# Side-chain chemistry of a minibinder against a Mesosutterella flavodoxin family protein

The site on this flavodoxin family protein, from an unclassified Mesosutterella, mixes hydrophobic side chains with charged groups and exposed loop backbone. A binder has to cover the nonpolar surface while leaving the polar groups access to water or a hydrogen-bonding partner.

Target sequence: MHSSIDTGALCVVFSSRSGNTEKLARVVSSSLSLPGPRRASDAPPEPGALTFFGFWIDKGAMDAESLAFLRRLDAAAAKAGRTARAALFGTMGGDPAGPRAKKYEKTVREALARECPHLAVVSLQLWQGRIAPEVVASLRALYPLSPATLRSIKEAAKHPDEKDEASTAAWALEVAAPAPAF

Starting design, a helical minibinder of 69 residues: SMTAEEIARAQRNFIRVWRSHGYLSDSEIARLQALEREGSDRARAAWKRLIADILDAQFGPEFSAGLRQ

Backbone model:
């Protein structure tokens, strides 16, 4: 079995607020036949690897813990005289196919271009994350919610679902695959 | 309808739960706590408006629409 990554190492690192991103990180690790993902707080930056990094959208931008890790990866790449490669997978509230998702991606890419000049983002994809039941319950204790809002909450509670997991796995395999030899 | 005490207890529980899930900044927590302690009708309206803003930022406008007037 050939390695599909020329530089030898793949690693999966993540930051997760509510477990949504961790769930996707486990899917990425499994699809690439890796032993498991590591939390950003526990993982060293590896500038020679292709880093699959899982983040979450915090008020329209990459969460602070994720940005801090990627800055450490950038610094390690600079010290090693190389460019580090990252494939980013993220979770967001709301529709990842909608215009808010495009705005979030743009904001993330612009921040990394400014703050992490030794980092090449080889791919970035967003998926919808679920809302924990106790978060919903605490809101409903204060306010009656419209049927439309309750429907949206119920739809979000399905995600990341089996289709999201399958598309995450397919994405990871595509990113890790070598370019076709012609 | 809820008493003032029941509202305050639900507001404190909201802050506790949403903080534990990472949805609230330190500045948002401070503002929500100040409004909860004031407890006036104006403070409750401001509290609701701030929650609608947080919902919009975290989950999108479909989650906040029912709270905005």
């Amino acid at each position: 079995m050939h390695s599909s990554i020329d530089t030898g190492a793949l690693c999966v690192v993540f930051s997760s607020r509510s477990g949504n991103t961790e769930k996707l990180a486990r899917v990425v690790s499994s699809s690439l036949s890796l032993p498991g993902p590591r939390r950003a707080s526990d993982a060293p930056p590896e500038p020679g690897a292709l880093t699959f990094f899982g983040f979450w959208i915090d008020k329209g931008a990459m969460d602070a813990e994720s940005l801090a890790f990627l800055r450490r990866l950038d610094a390690a790449a600079a010290k090693a005289g190389r460019t580090a490669r990252a494939a980013l997978f993220g979770t967001m509230g709301g529709d990842p196919a909608g215009p808010r998702a495009k705005k979030y991606e743009k904001t993330v890419r612009e921040a990394l271009a400014r703050e992490c000049p030794h980092l090449a983002v080889v791919s970035l994809q967003l998926w919808q994350g679920r809302i924990a039941p106790e978060v919903v319950a605490s809101l409903r204790a204060l306010y009656p919610l419209s049927p439309a809002t309750l429907r949206s909450i119920k739809e979000a509670a399905k995600h990341p679902d089996e289709k999201d997991e399958a598309s995450t796995a397919a994405w990871a395999l595509e990113v890790a695959a070598p370019a076709p030899a012609f | 309808s809820m008493t003032a005490e029941e509202i305050a207890r639900a507001q404190r529980n909201f802050i506790r739960v949403w903080r534990s899930h990472g949805y609230l900044s330190d500045s948002e927590i401070a503002r929500l706590q100040a409004l909860e302690r004031e407890g006036s009708d104006r403070a409750r309206a401001a509290w609701k408006r701030l929650i609608a803003d947080i919902l919009d930022a975290q989950f999108g406008p479909e989650f906040s629409a029912g709270l905005r007037q």

All structures and the effects of every mutation are inferred by computation, not measured. Each candidate is made from the working design, the best binder so far, and compared with it.

## 1. p.Phe14Leu and p.Phe63Leu

Under p.Phe14Leu and p.Phe63Leu, the interface is predicted to weaken, and the starting design stays. In binder helix 1, Leu14 still meets target Ser138, Leu139 and Leu142. In helix 4, Leu63 still meets target Ile131, Ser152 and Ile153. Leucine may fill these spaces less fully than a ring, though neither mutation is tested alone.

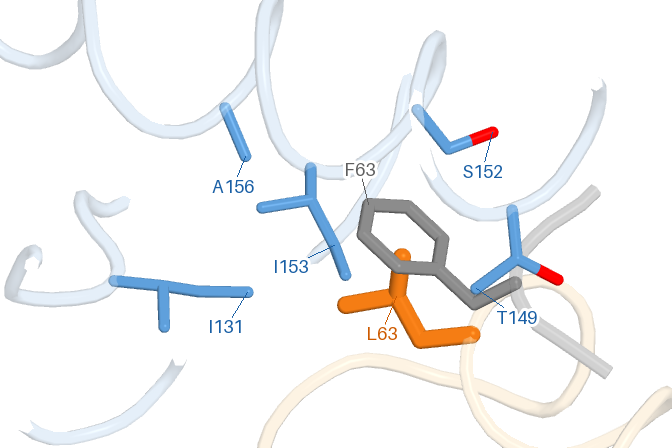
Binder p.Phe63Leu near target Ile131, Ser152 and Ile153, with the old side chain gray, the new one orange and target residues blue. Each close-up shows one of several predicted models, with close polar atoms joined by dashes; the text goes by what most predictions agree on, which may be fewer bonds.

## 2. p.Val17Leu

The mutation p.Val17Leu is predicted to leave an equally good binder and is not kept. Val17, in binder helix 1, lies against target Glu134, Val135 and Ser138, whereas leucine retains only Glu134. The lost contacts apparently matter little.

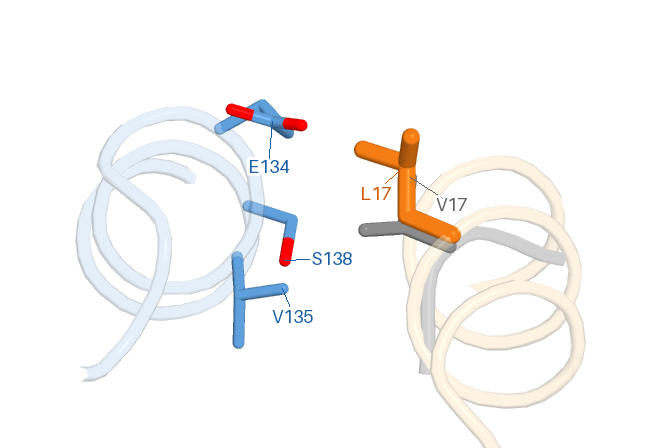
Binder p.Val17Leu beside target Glu134, Val135 and Ser138.

## 3. p.Gln11Met

The mutation p.Gln11Met probably makes no difference to modelled binding and is set aside. Either side chain rests on target Leu142 from binder helix 1, so extra hydrophobicity here seems to add little.

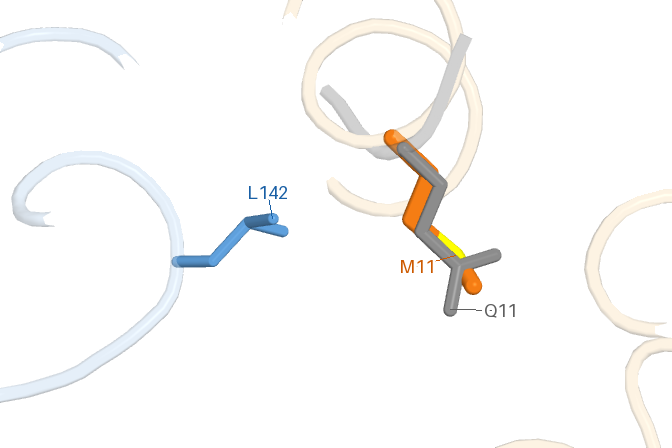
Binder p.Gln11Met beside target Leu142.

## 4. p.Trp47Phe and p.Lys48Glu

Under p.Trp47Phe and p.Lys48Glu, the predicted interface is neither stronger nor weaker, and the working design stands. In binder helix 3, the smaller ring at 47 largely withdraws from target Leu142 and Tyr143. Binder residue 48 stays against Tyr143 despite its reversed charge, and binder Ile51 joins it, perhaps compensating.

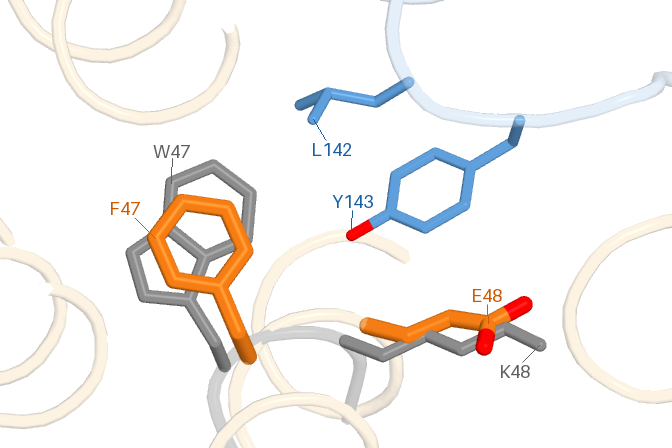
Binder p.Trp47Phe and p.Lys48Glu near target Leu142 and Tyr143.

## 5. p.Tyr23Phe and p.Phe59Tyr

Together, p.Tyr23Phe and p.Phe59Tyr are predicted to give a stronger binder, which becomes the working design. Without its hydroxyl, binder loop residue 23 trades target Arg17 for Trp56, keeping its contact with Val135 and its backbone hydrogen bond to target Lys59. In binder helix 3, Tyr59 stays on target Ile131 and also reaches Gly93.

Binder His21 gains a hydrogen bond to target Ser18, while binder Trp18 loses one to the Val135 backbone. A less polar ring may suit the surface around Trp56, but the gain cannot be assigned to either mutation.

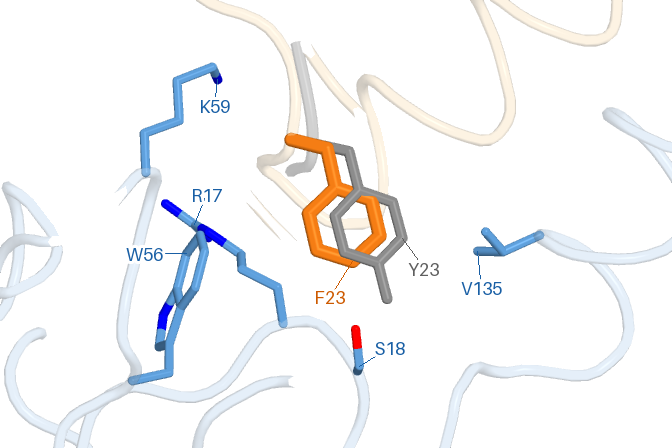
Binder p.Tyr23Phe among target Arg17, Trp56, Lys59 and Val135.

## 6. p.Phe63Tyr

The mutation p.Phe63Tyr makes essentially no difference to predicted binding and is not adopted. The ring remains on target Ile131 and Ile153, exchanges Thr149 for Ser152, and hydrogen-bonds to the Ser152 backbone. That bond may only repay the cost of taking a hydroxyl out of water.

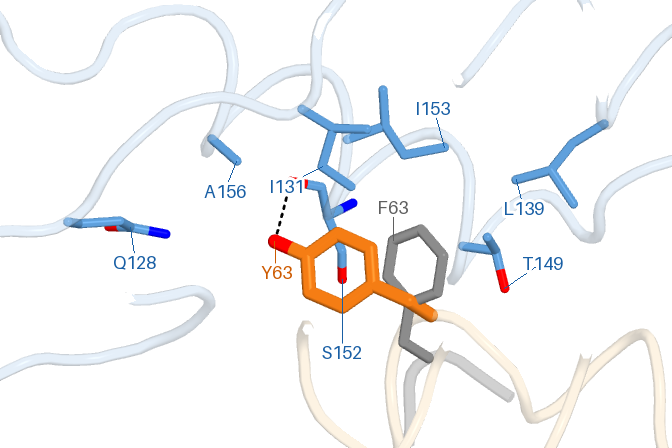
Binder p.Phe63Tyr near target Ile131, Thr149, Ser152 and Ile153.

## 7. p.Glu62Pro

Under p.Glu62Pro, the interface is expected to stay about as strong, so glutamate remains. Glu62, in binder helix 4, only grazes target Thr149, whereas proline accepts a hydrogen bond from it through its backbone. The extra bond brings no evident benefit.

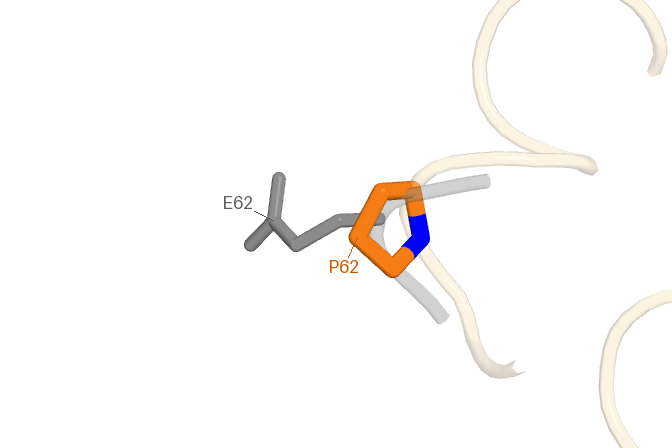
Binder p.Glu62Pro, with no target residue near enough to show.

## 8. p.Gly22Ile and p.Ala57Asp

The pair p.Gly22Ile and p.Ala57Asp is predicted to leave a much weaker binder and is discarded. Binder loop residue 22, formerly at the fringe of the interface, forms a backbone hydrogen bond to target Arg17 and meets target Val135, which binder Phe23 loses. In binder helix 3, residue 57 stays against target Lys59. Isoleucine may distort a loop suited to glycine, or aspartate may be costly to bury.

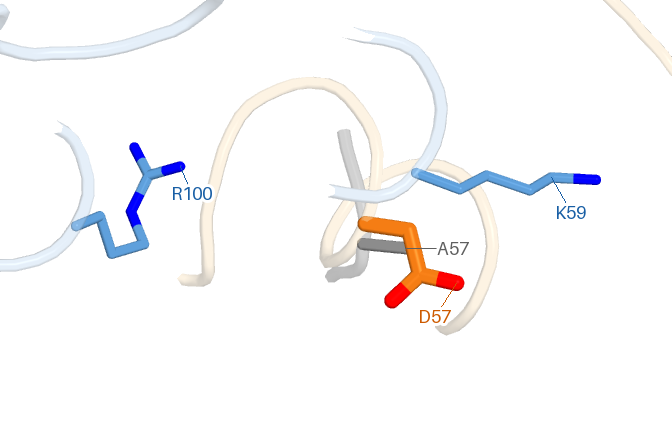
Binder p.Ala57Asp near target Lys59 and Arg100.

## 9. p.Phe14Glu

The mutation p.Phe14Glu severely impairs predicted binding, and phenylalanine is retained. Glutamate still touches target Ser138 and Leu142 but loses Leu139, and binder His21 loses its hydrogen bonds to target Ser18 and Glu134. A likely cause is that a carboxylate among leucines sheds water without finding a countercharge.

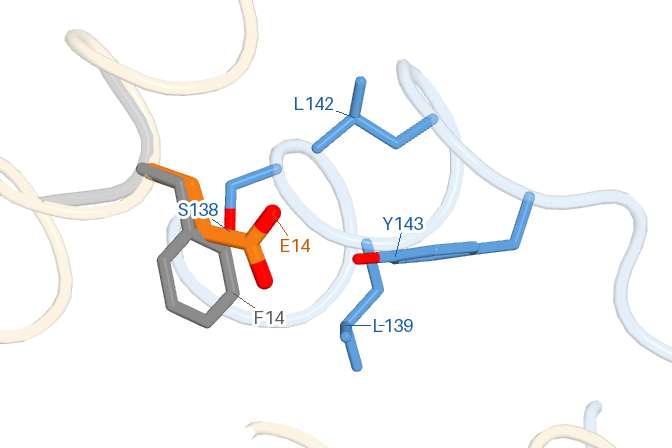
Binder p.Phe14Glu near target Ser138, Leu139 and Leu142, with the old binder overlaid on the new pose.

## 10. p.His21Met

Under p.His21Met, the computed interface becomes weaker, so histidine stays. From binder helix 1, His21 hydrogen-bonds to target Ser18 and Glu134 and leans on Val135. Methionine gives these up for a contact with target Ala132, which suggests that this spot favors a hydrogen-bonding side chain.

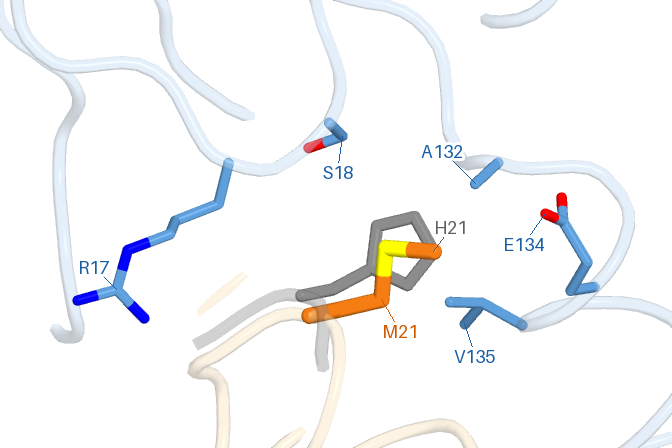
Binder p.His21Met among target Ser18, Ala132, Glu134 and Val135.

## 11. p.Leu67Gly

The mutation p.Leu67Gly is predicted to yield a stronger binder and joins p.Tyr23Phe and p.Phe59Tyr in the working design. Leu67, in binder helix 4, lies against target Tyr143, whereas glycine forms a hydrogen bond between its own backbone and that of target Pro144. Binder Lys48 also reaches Pro144, and binder Trp18 meets target Leu139 and recovers its bond to the Val135 backbone. Removing the side chain plausibly lets the end of the binder settle closer to the target loop.

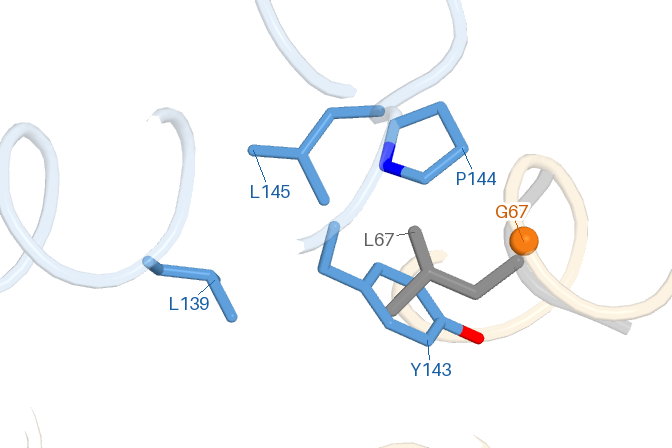
Binder p.Leu67Gly near target Leu139, Tyr143, Pro144 and Leu145.

## 12. p.Phe14Leu and p.Leu55Ile

Combining p.Phe14Leu and p.Leu55Ile is expected to impair binding greatly, and neither is kept. Binder residue 14 holds the same neighbors, but residue 55, in helix 3, loses target Tyr143 and only brushes Leu139. Isoleucine branches nearer the backbone and may fit this patch poorly. Since p.Phe14Leu also appears in candidate 1, it may share responsibility.

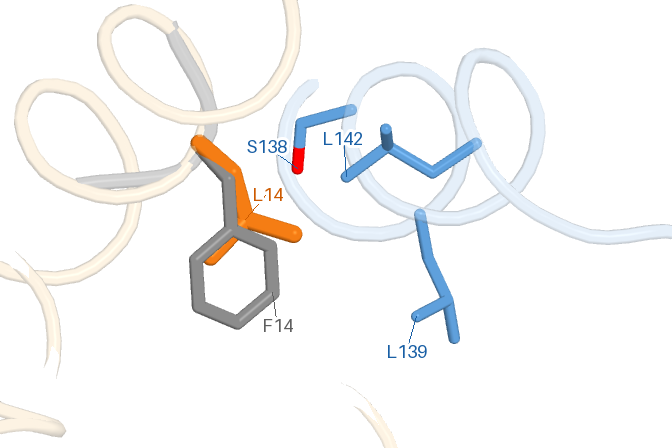
Binder p.Phe14Leu beside target Ser138, Leu139 and Leu142.

## 13. p.Arg19Glu and p.Leu55Val

Under p.Arg19Glu and p.Leu55Val, the modelled interface becomes far weaker, and the candidate is dropped. In binder helix 1, residue 19 loses a marginal contact with target Arg17. The shorter Val55 keeps target Leu139 but not Tyr143. The binder shifts, its Lys48 leaving target Tyr143 and Pro144 and its Gln58 losing a hydrogen bond to the target Lys59 backbone. Poor reach at 55 would fit candidate 12 too, although the charge reversal may contribute.

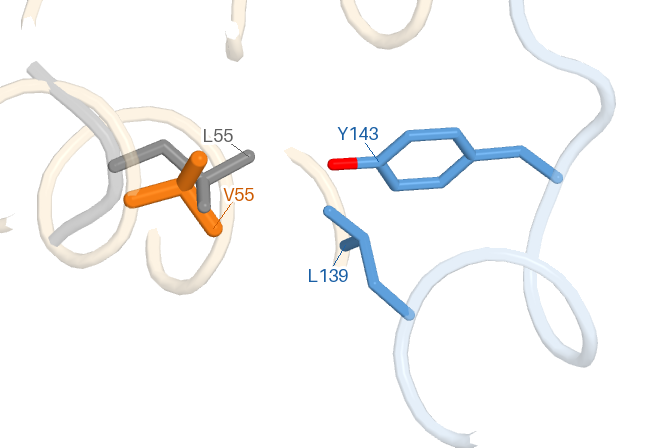
Binder p.Leu55Val near target Leu139 and Tyr143, with the old binder overlaid on the new pose.

## 14. p.Ala10Ile and p.Tyr59Leu

The mutations p.Ala10Ile and p.Tyr59Leu are predicted to leave a far weaker binder and are not carried forward. Beforehand, Ala10 in binder helix 1 touches target Leu142, and binder Tyr59 touches target Ile131. The candidate cannot be placed reliably on the target, so contacts cannot explain the result.

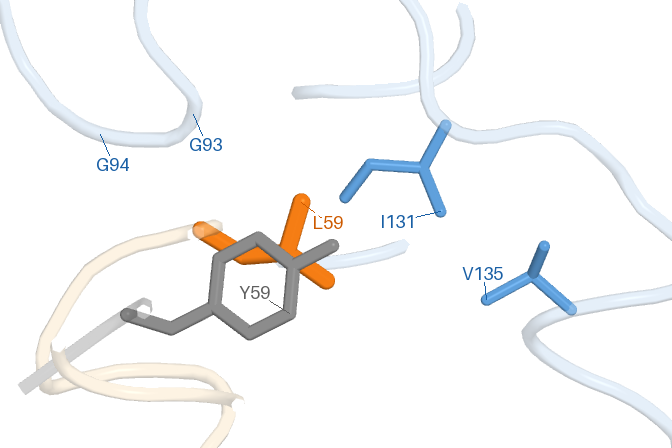
Binder p.Tyr59Leu with target Gly93, Gly94, Ile131 and Val135.

## 15. p.Ile7Phe and p.Phe23Trp

Introducing p.Ile7Phe and p.Phe23Trp sharply impairs computed binding, and the working design stands. Phe7, in binder helix 1, makes fuller contact with target Leu142 than isoleucine does. Binder Trp23 keeps target Val135 and Lys59 but loses Trp56, and binder His21 sits less closely against target Ser18. The indole may be too bulky here, though its effect is not isolated.

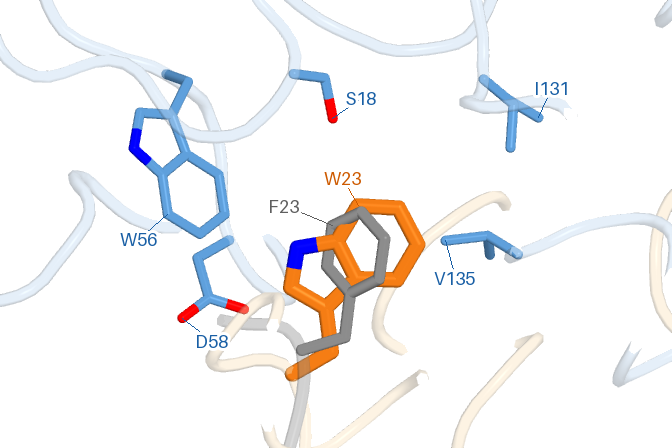
Binder p.Phe23Trp near target Ser18, Trp56 and Val135.

## 16. p.Ser25Thr

Under p.Ser25Thr, predicted interface strength is about the same, and serine stays. This binder loop residue skims target Lys59 as serine and has no lasting contact as threonine, consistent with a peripheral role.

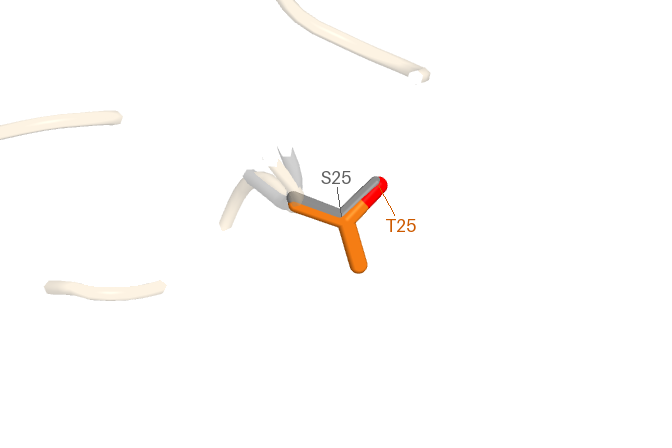
Binder p.Ser25Thr, with no target residue near enough to show.

## 17. p.Ile51Pro and p.Gly67Pro

The pair p.Ile51Pro and p.Gly67Pro is expected to leave a weaker binder and is not kept. Binder residue 51 still touches target Tyr143, but neighboring Ala52 no longer does, and binder residue 67 loses its backbone bond to target Pro144. Proline is rigid and lacks an amide hydrogen, so it may disturb helix 3, the end of helix 4, or both.

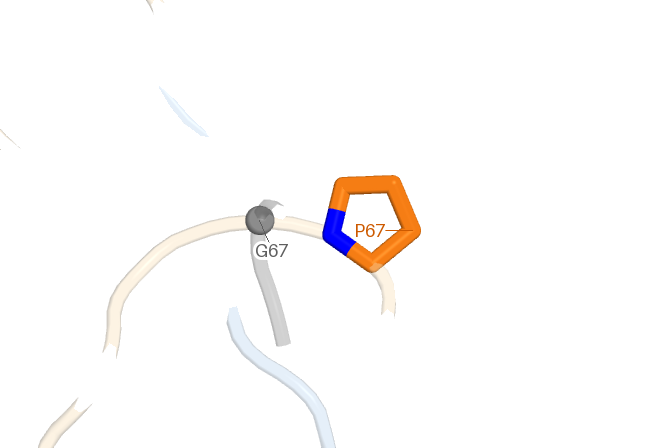
Binder p.Gly67Pro, with the old binder overlaid on the new pose and no target residue near enough to show.

## The final design

The best design overall is candidate 11, carrying p.Tyr23Phe, p.Phe59Tyr and p.Leu67Gly. It is predicted to bind better than the starting design, and its interface is modelled with confidence.

Final sequence: SMTAEEIARAQRNFIRVWRSHGFLSDSEIARLQALEREGSDRARAAWKRLIADILDAQYGPEFSAGGRQ

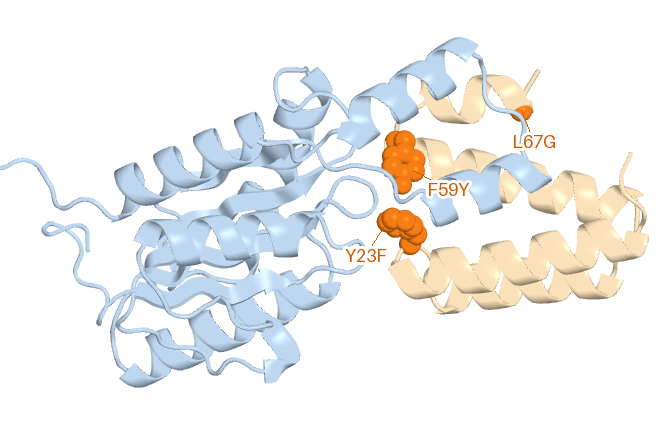
The final complex, with the target pale blue, the binder pale orange and side chains that differ from the start as orange spheres.

## What the predictions favor

The predictions favor a hydrophobic center, with binder Phe14 and Leu55 covering target Leu139, Leu142 and Tyr143. Binder Trp18, never varied, adds packing and hydrogen bonds alongside. Aromatic rings at binder 59 and 63 cover target Ile131, and 63 accepts phenylalanine or tyrosine. Binder Phe23 appears to suit target Trp56 and Val135, although the evidence at 23, 55 and 59 comes only from paired mutations.

Around this center, the predictions favor a hydrogen-bonding histidine at binder 21, facing target Ser18 and Glu134, and glycine at binder 67, beside target Pro144. Binder positions 11, 17, 25, 47, 48 and 62 tolerate the substitutions tried.

The clearest things to avoid are a negative charge at binder 14 and the loss of hydrogen bonding at 21. Paired mutations also argue, less directly, against leucine in place of the interface rings, β-branched residues at 55, added bulk at 22 or 23, and proline at 51 or 67.